The target is the damage-inducible protein DinB.

Target sequence: MDYEFIAIPDAEIPRAREPIFQHLVNSYVSEANKTVSMWRAVPDDLLEYKPHEKTNSIRTILVHQLLSERRFFNQFVGTREPAVEELLPAGEKPLVQAYLEKYLWLVRNRLPQLAAGTSEWWLENRPFFGGLERERIWIFWRRVLHTCHHRTQVQSWLRLAGQHVPAIYGPSGDVKWAEADPTYSLEAAKRGG

Starting minibinder sequence: GESLFDIVQEAIKEGGDDDPDFLYDAVDLAQSAEEKLSGDPSAVGKVTPVVNEAVDLYSEKQMEVLRRAAALMSPEVQAVVEEAIANAERARAQ

Backbone model:
């Protein structure tokens, strides 16, 4: 658990139809691997952890991310939404692994849709909250940043609960970078990226 | 008619939420159940436990949003949602 877990390796990243948008697909995968790395660091017995009575539990944050992906399919991509049992784990008190599997399934289904995007598709206005319209690329970045926001909540909850925090954006308070900072060399950048 | 968006916006305007985006979860859950059950009514056995687990996590405000959202949907979704809310309320009363 010390370093980023690569659930989706570079070989599985689809080629974008228009090369100028390859960085969006790459960023989505990079953020997904960091999200998986943080979620898998959660012990199963801490899924109910809340640092304060007004905060959400870790389990609630995970469910929120999966439900947010459902809205993203229809509202942003314009494809059929996942069924509830494809979206959320079944059974009483699912464990962390079950949430990870659903998240990775959603991400992997998304990748070819993102890769197929043309300039016209990415710049198309789509319905957004409150009768607003936003370009699909704007909604995409909001989705990515929203995931990062809630992943950071999980990281903070783990720290507050006295758990080990993996290194996903360089060293953590628990983990030193095995080699130099990624900005020091090409080899370090490839490993730390 | 009241829309699903209006239901969430009214709840947000009441205030007191640290992260009001979670209120949309209740609408999303109800809509997902509606789409599944409208296409395959026999799936109630698969849908019910997923809804129960999610609702068990909800605040009182999320449960009210869910109840109002479900009222705009099929009787099957209304039944699943009302049972899940009743279960959560019973558990919390103990």
């Amino acid at each position: 658990m010390d370093y980023e877990f690569i659930a989706i390796p570079d070989a599985e990243i689809p080629r974008a139809r228009e090369p100028i948008f390859q960085h969006l697909v790459n960023s989505y995968v990079s953020e997904a691997n960091k999200t998986v790395s943080m979620w898998r660091a959660v012990p199963d017995d801490l899924l109910e952890y809340k640092p304060h009575e007004k905060t959400n539990s870790i389990r609630t944050i995970l469910v929120h991310q999966l439900l947010s992906e459902r809205r993203f399919f229809n509202q942003f991509v314009g494809t059929r939404e996942p069924a509830v049992e494809e979206l959320l784990p079944a059974g009483e008190k699912p464990l962390v692994q079950a949430y990870l599997e659903k998240y990775l399934w959603l991400v992997r289904n998304r990748l070819p849709q993102l890769a197929a995007g043309t300039s016209e598709w990415w710049l198309e206005n789509r319905p957004f909250f409150g009768g607003l319209e936003r370009e699909r690329i704007w909604i995409f970045w909001r989705r990515v940043l929203h995931t990062c926001h809630h992943r950071t909540q999980v990281q903070s909850w783990l720290r507050l609960a006295g758990q080990h925090v993996p290194a996903i954006y360089g060293p953590s308070g628990d983990v030193k970078w095995a080699e130099a900072d990624p900005t020091y060399s090409l080899e370090a950048a490839k490993r730390g990226g | 008619g009241e829309s699903l968006f209006d239901i969430v916006q009214e709840a947000i305007k009441e205030g007191g939420d640290d992260d009001p985006d979670f209120l949309y979860d209740a609408v999303d859950l109800a809509q997902s159940a509606e789409e599944k059950l409208s296409g395959d009514p026999s799936a109630v056995g698969k849908v019910t436990p997923v809804v129960n687990e999610a609702v068990d996590l909800y605040s009182e405000k999320q449960m009210e949003v869910l109840r109002r959202a479900a009222a705009l949907m099929s009787p099957e979704v209304q039944a699943v949602v009302e049972e899940a809310i009743a279960n959560a309320e019973r558990a919390r009363a103990q």

Every structure and every effect on binding described here is a computed prediction, not a measurement.

Q: The binder's Glu53, in helix 3, rests against the target's Glu92 and hydrogen-bonds to the backbone of its Lys93. What does the replacement Glu53Asp do?

A: Predicted binding is about the same, so the start remains the incumbent, the design each trial builds on and is compared with. The shorter Asp53 only grazes target Gly91, and binder Asp56 loses its salt bridge to target Lys93. These contacts apparently contribute little.

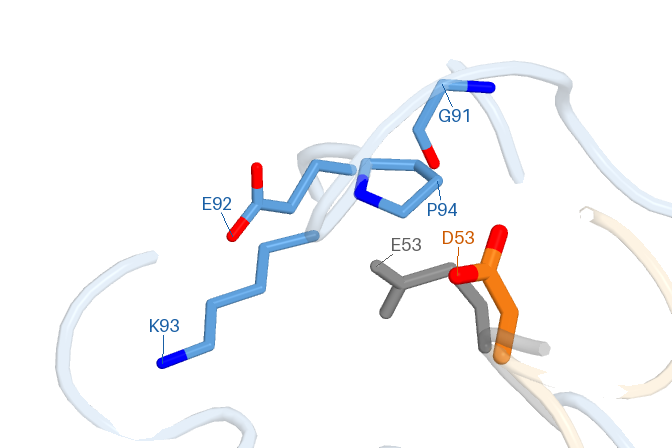
Glu53Asp, with the old side chain in gray, the new one in orange, and target Gly91, Glu92, Lys93 and Pro94 in blue. In every panel, a dashed line is a polar contact in that particular model; the discussion ignores those that don't recur across predictions.

Q: In the binder's helix 1, Phe5 lies against target Phe129 and Gly130. How does Phe5Glu fare?

A: It is predicted to bind more tightly and becomes the incumbent. Glu5 stays against Gly130 and adds a hydrogen bond to its backbone. An accessible backbone group may be better served by a polar partner than by an aromatic ring.

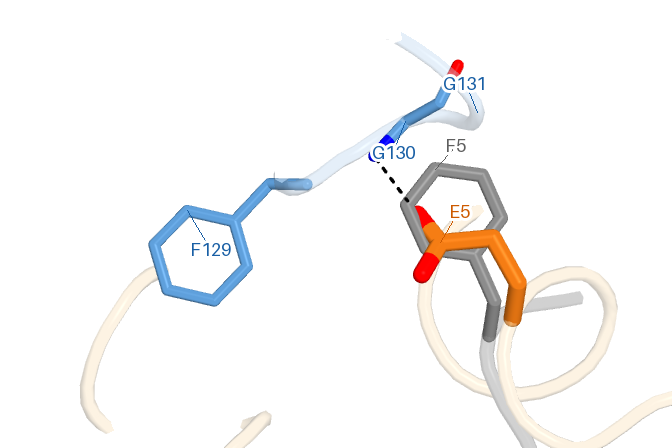
Phe5Glu beside target Phe129, Gly130 and Gly131.

Q: Binder Asp28, in helix 2, forms a salt bridge with target Arg71. What follows from Asp28Ala?

A: This variant is expected to bind more weakly, so Asp28 stays. Alanine still touches Arg71 but cannot pair with its positive charge, which suggests that the charge matters beyond simple contact.

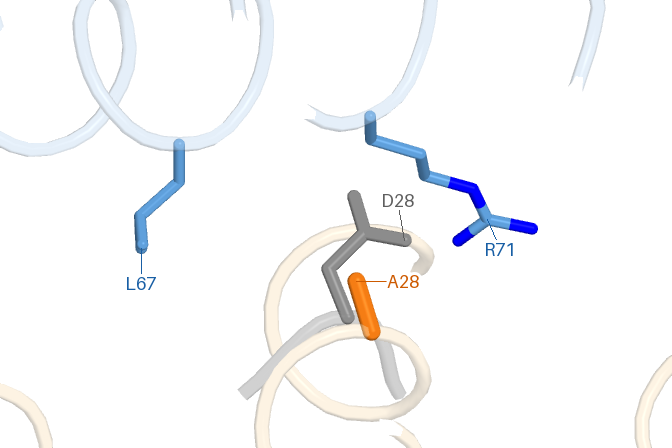
Asp28Ala with target Leu67 and Arg71.

Q: Tyr58, in a binder loop, just brushes target Leu67. Does Tyr58Trp make a difference?

A: Yes, the design is predicted to bind more tightly, and Trp58 is carried forward. The larger ring also only brushes Leu67, while binder Phe22 picks up contact with target Ile61. The contacts do not clearly explain the gain.

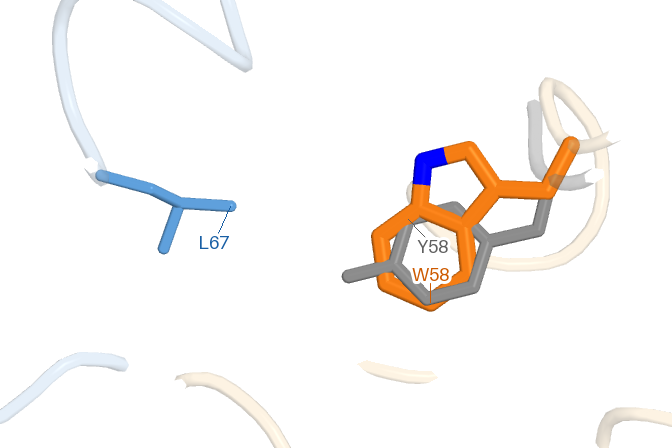
Tyr58Trp next to target Leu67.

Q: The binder's loop residue Asp18 grazes target Lys54, and its Asp21, in helix 2, hydrogen-bonds to target His64, His146 and His150. What about Asp18Leu + Asp21Val?

A: The pair is predicted to bind far more weakly and is dropped. Leu18 finds no lasting partner, and Val21 sits against His64 and His146 without hydrogen bonds. Losing the polar links to the histidines is a plausible cause, though this trial cannot separate the replacements.

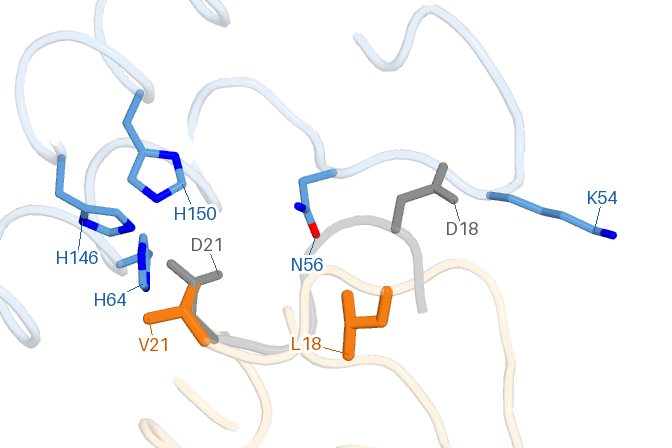
Asp18Leu + Asp21Val with target Lys54, Asn56, His64, His146 and His150.

Q: Ala33, in the binder's helix 2, makes glancing contact with target Val84. What happens with Ala33Tyr?

A: In the prediction it binds more weakly, and the incumbent stands. Tyr33 merely skims target Val84 and Glu85, while contacts elsewhere are both gained and lost. The ring may shift the binder's seating without adding useful packing.

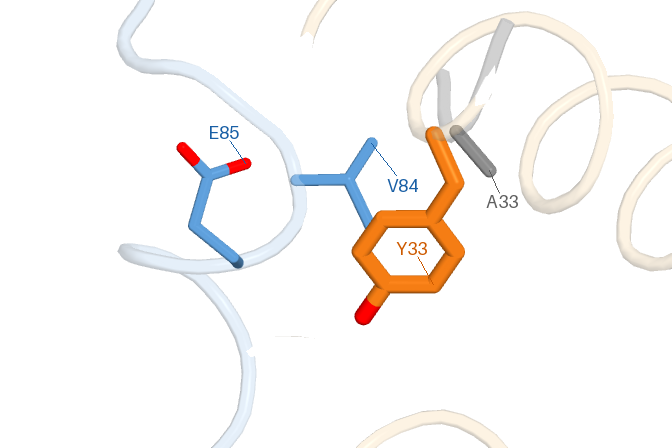
Ala33Tyr near target Val84 and Glu85.

Q: Binder Gly39, in helix 2, has no steady partner, while binder Glu53 meets target Glu92 and Lys93. Where does Gly39Glu + Glu53Phe lead?

A: To a new incumbent, predicted to bind more tightly. Glu39 forms a salt bridge with target Arg80, and Phe53 settles against target Arg59, Val63 and Pro94. Binder Asp19 also gains hydrogen bonds to target His146 and His150. The ring plausibly suits the nonpolar surfaces of valine, proline and the arginine stem, but either replacement could be responsible.

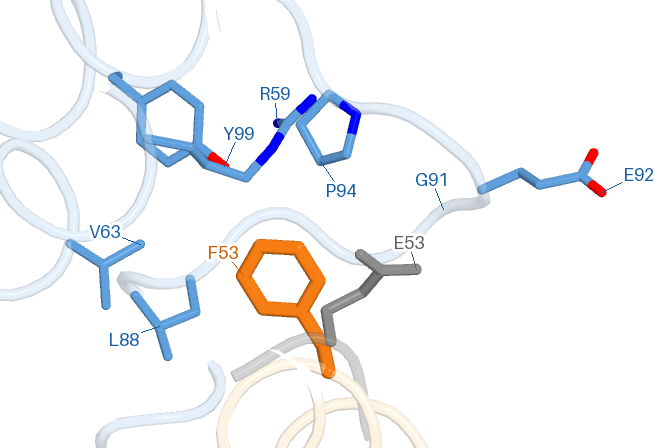
Glu53Phe among target Arg59, Val63, Leu88, Pro94 and Tyr99.

Q: Along the binder's helix 2, Ser32 touches target Val84 and hydrogen-bonds to its backbone, and binder Glu35 sits near the like charge of target Glu81. How does Ser32Trp + Glu35Tyr compare?

A: It is computed to bind more weakly, and neither replacement is kept. Trp32 trades the backbone bond for one to target Glu85. Tyr35 hydrogen-bonds to target Arg80, which loses its salt bridge with binder Glu39. Binder Leu29 and Val50 both leave Val84, so the added bulk may disturb a close fit.

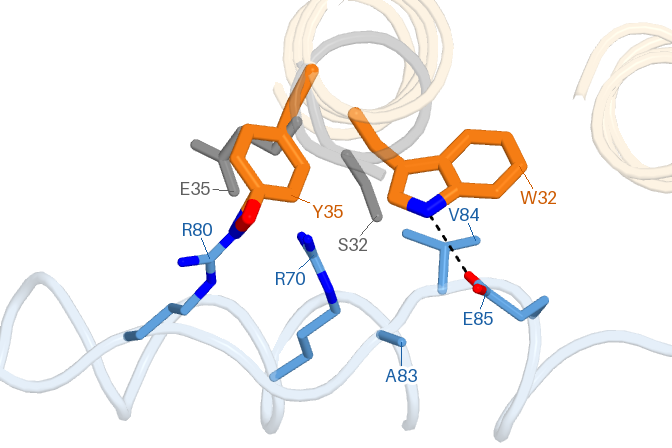
Ser32Trp + Glu35Tyr with target Arg70, Arg80, Val84 and Glu85.

Q: Leu57, in the binder's helix 3, nestles against target Arg59 and Val63. What is the effect of Leu57Gln?

A: Leucine stays, because the variant is predicted to bind more weakly. Gln57 meets target Glu48 and Ser57 instead, and binder Phe53 also loses Arg59 and Val63. This patch seems to favor nonpolar side chains that support each other.

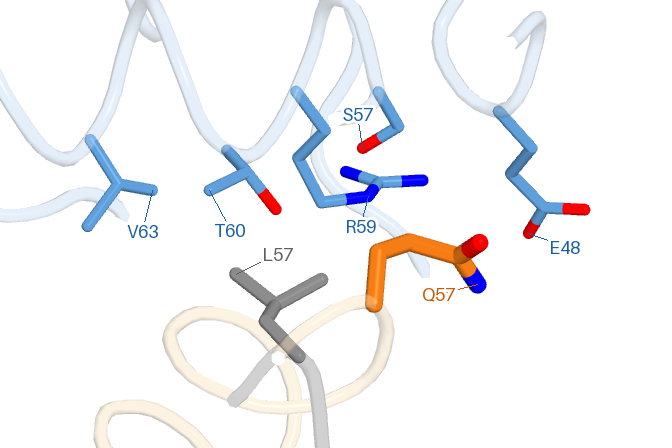
Leu57Gln with target Glu48, Ser57, Arg59 and Val63.

Q: From a binder loop, Asp19 hydrogen-bonds to target His146 and His150. What does Asp19Asn bring?

A: A design expected to bind more weakly, which is set aside. Asn19 keeps a bond to His150 but not to His146. Since the side chains are nearly the same size, the histidines probably prefer the charged carboxylate to a neutral amide.

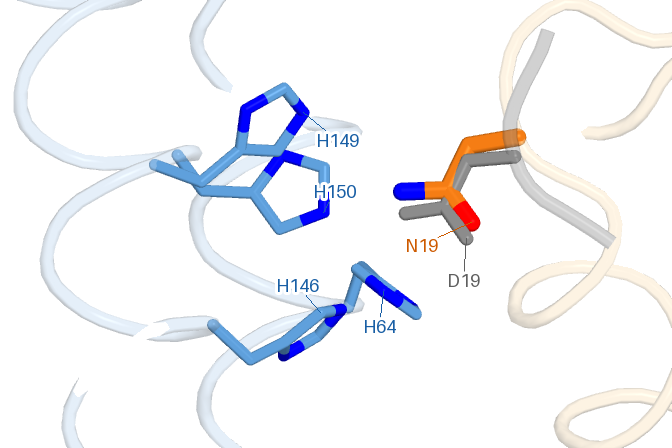
Asp19Asn with target His64, His146, His149 and His150.

Q: The binder's Glu39 pairs with target Arg80. How does the design respond to Glu39Phe?

A: Predicted binding is essentially unchanged, and the incumbent keeps Glu39. Phe39 makes no sustained target contact, so the salt bridge looks dispensable. That points toward Phe53 as the source of the earlier joint gain, although this trial does not restore Gly39.

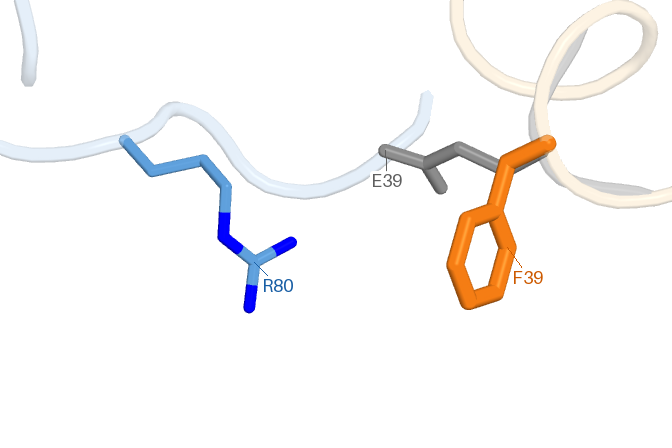
Glu39Phe beside target Arg80.

Q: Phe22, in the binder's helix 2, lies against target Asn56, His64 and His150. What comes of Phe22Gln?

A: The variant is predicted to bind about as tightly, and Phe22 remains. Gln22 hydrogen-bonds to Asn56 and still touches His64, which gains a bond from binder Asp19. New polar contacts may offset the lost ring packing.

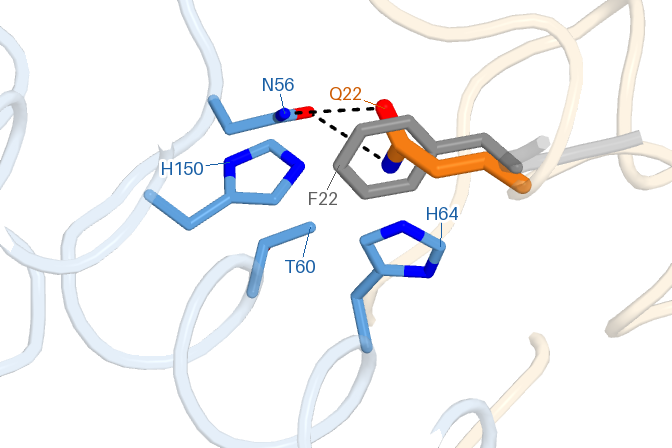
Phe22Gln with target Asn56, Thr60, His64 and His150.

Q: Return to binder Asp19 and its hydrogen bonds to target His146 and His150. What about Asp19Tyr?

A: This design is predicted to bind far more weakly and is discarded. Tyr19 leans on His150 but bonds to neither histidine. Taken with Asp19Asn, this suggests that the site wants a small, acidic side chain.

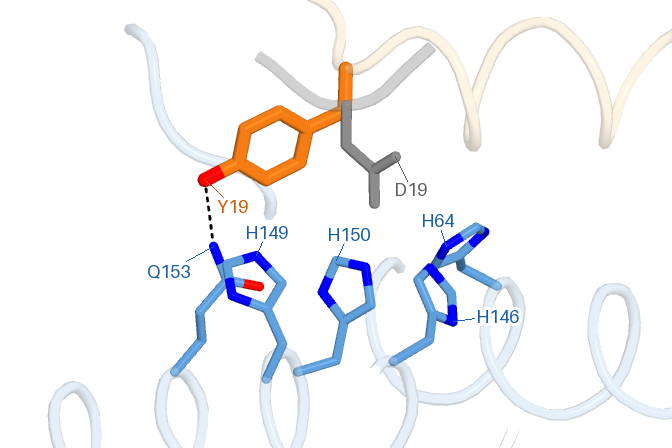
Asp19Tyr with target His64, His146, His149, His150 and Gln153.

Q: Binder Asp25, in helix 2, hydrogen-bonds to the target's His64, touches its Leu67 and forms a salt bridge with its Arg71. How does Asp25Ser bind?

A: More weakly, by prediction, so Asp25 is retained. Ser25 preserves the His64 bond but loses Leu67 and Arg71, and binder Asp19 lets go of target His146. Aspartate's reach and charge probably let it link His64 and Arg71 as serine cannot.

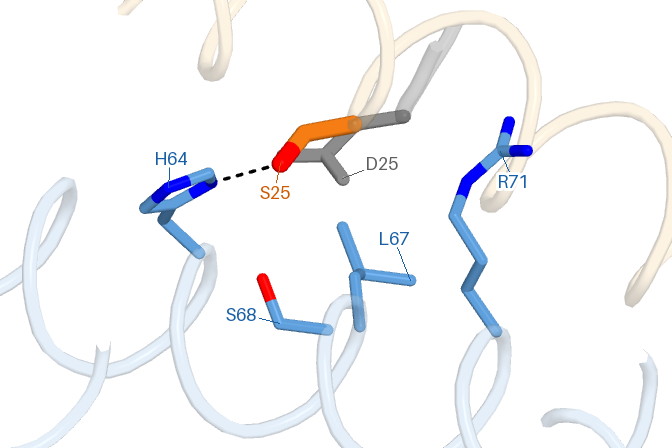
Asp25Ser with target His64, Leu67, Ser68 and Arg71.

Q: The binder's Glu5 touches target Gly130 and hydrogen-bonds to its backbone. What does Glu5Leu do?

A: The incumbent holds, as leucine is predicted to make the design bind more weakly. Leu5 touches Gly130 without the bond. Both phenylalanine and leucine trail glutamate here, consistent with that hydrogen bond being useful.

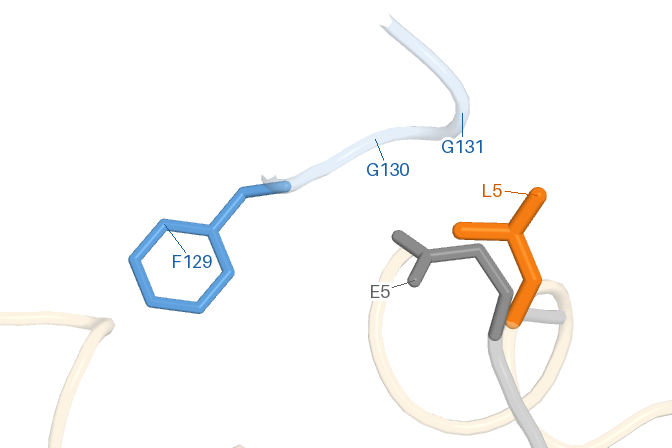
Glu5Leu beside target Phe129, Gly130 and Gly131.

The best design of the series carries Phe5Glu + Gly39Glu + Glu53Phe + Tyr58Trp. It is predicted to bind far more tightly than the start, with a confidently modelled interface.

Its sequence: GESLEDIVQEAIKEGGDDDPDFLYDAVDLAQSAEEKLSEDPSAVGKVTPVVNFAVDLWSEKQMEVLRRAAALMSPEVQAVVEEAIANAERARAQ

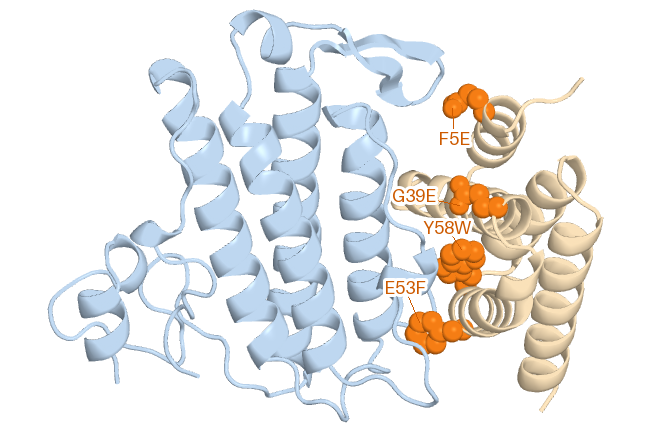
The whole final complex, with the target in pale blue, the binder in pale orange and the side chains that differ from the start as orange spheres.

What, then, does DinB want from a binder? The predictions favor short acidic side chains facing its histidines and arginines: binder Asp19 at target His146 and His150, Asp25 at target His64 and Arg71, and Asp28 at that same arginine. Binder Asp21, by target Arg142 and His146, probably belongs with them, though it is replaced only in a pair. They also favor glutamate at binder position 5, bonding to the backbone of target Gly130, and nonpolar side chains over target Arg59 and Val63, namely binder Leu57 and probably Phe53. Binder Trp58 is preferred to tyrosine for unclear reasons.

Binder position 22 tolerates glutamine, and position 39 tolerates phenylalanine. The predictions argue against neutralizing those aspartates, placing a hydrophobic residue at 5 or a polar one at 57, and adding large rings at 33, or at 32 and 35 together, where helix 2 passes target Val84.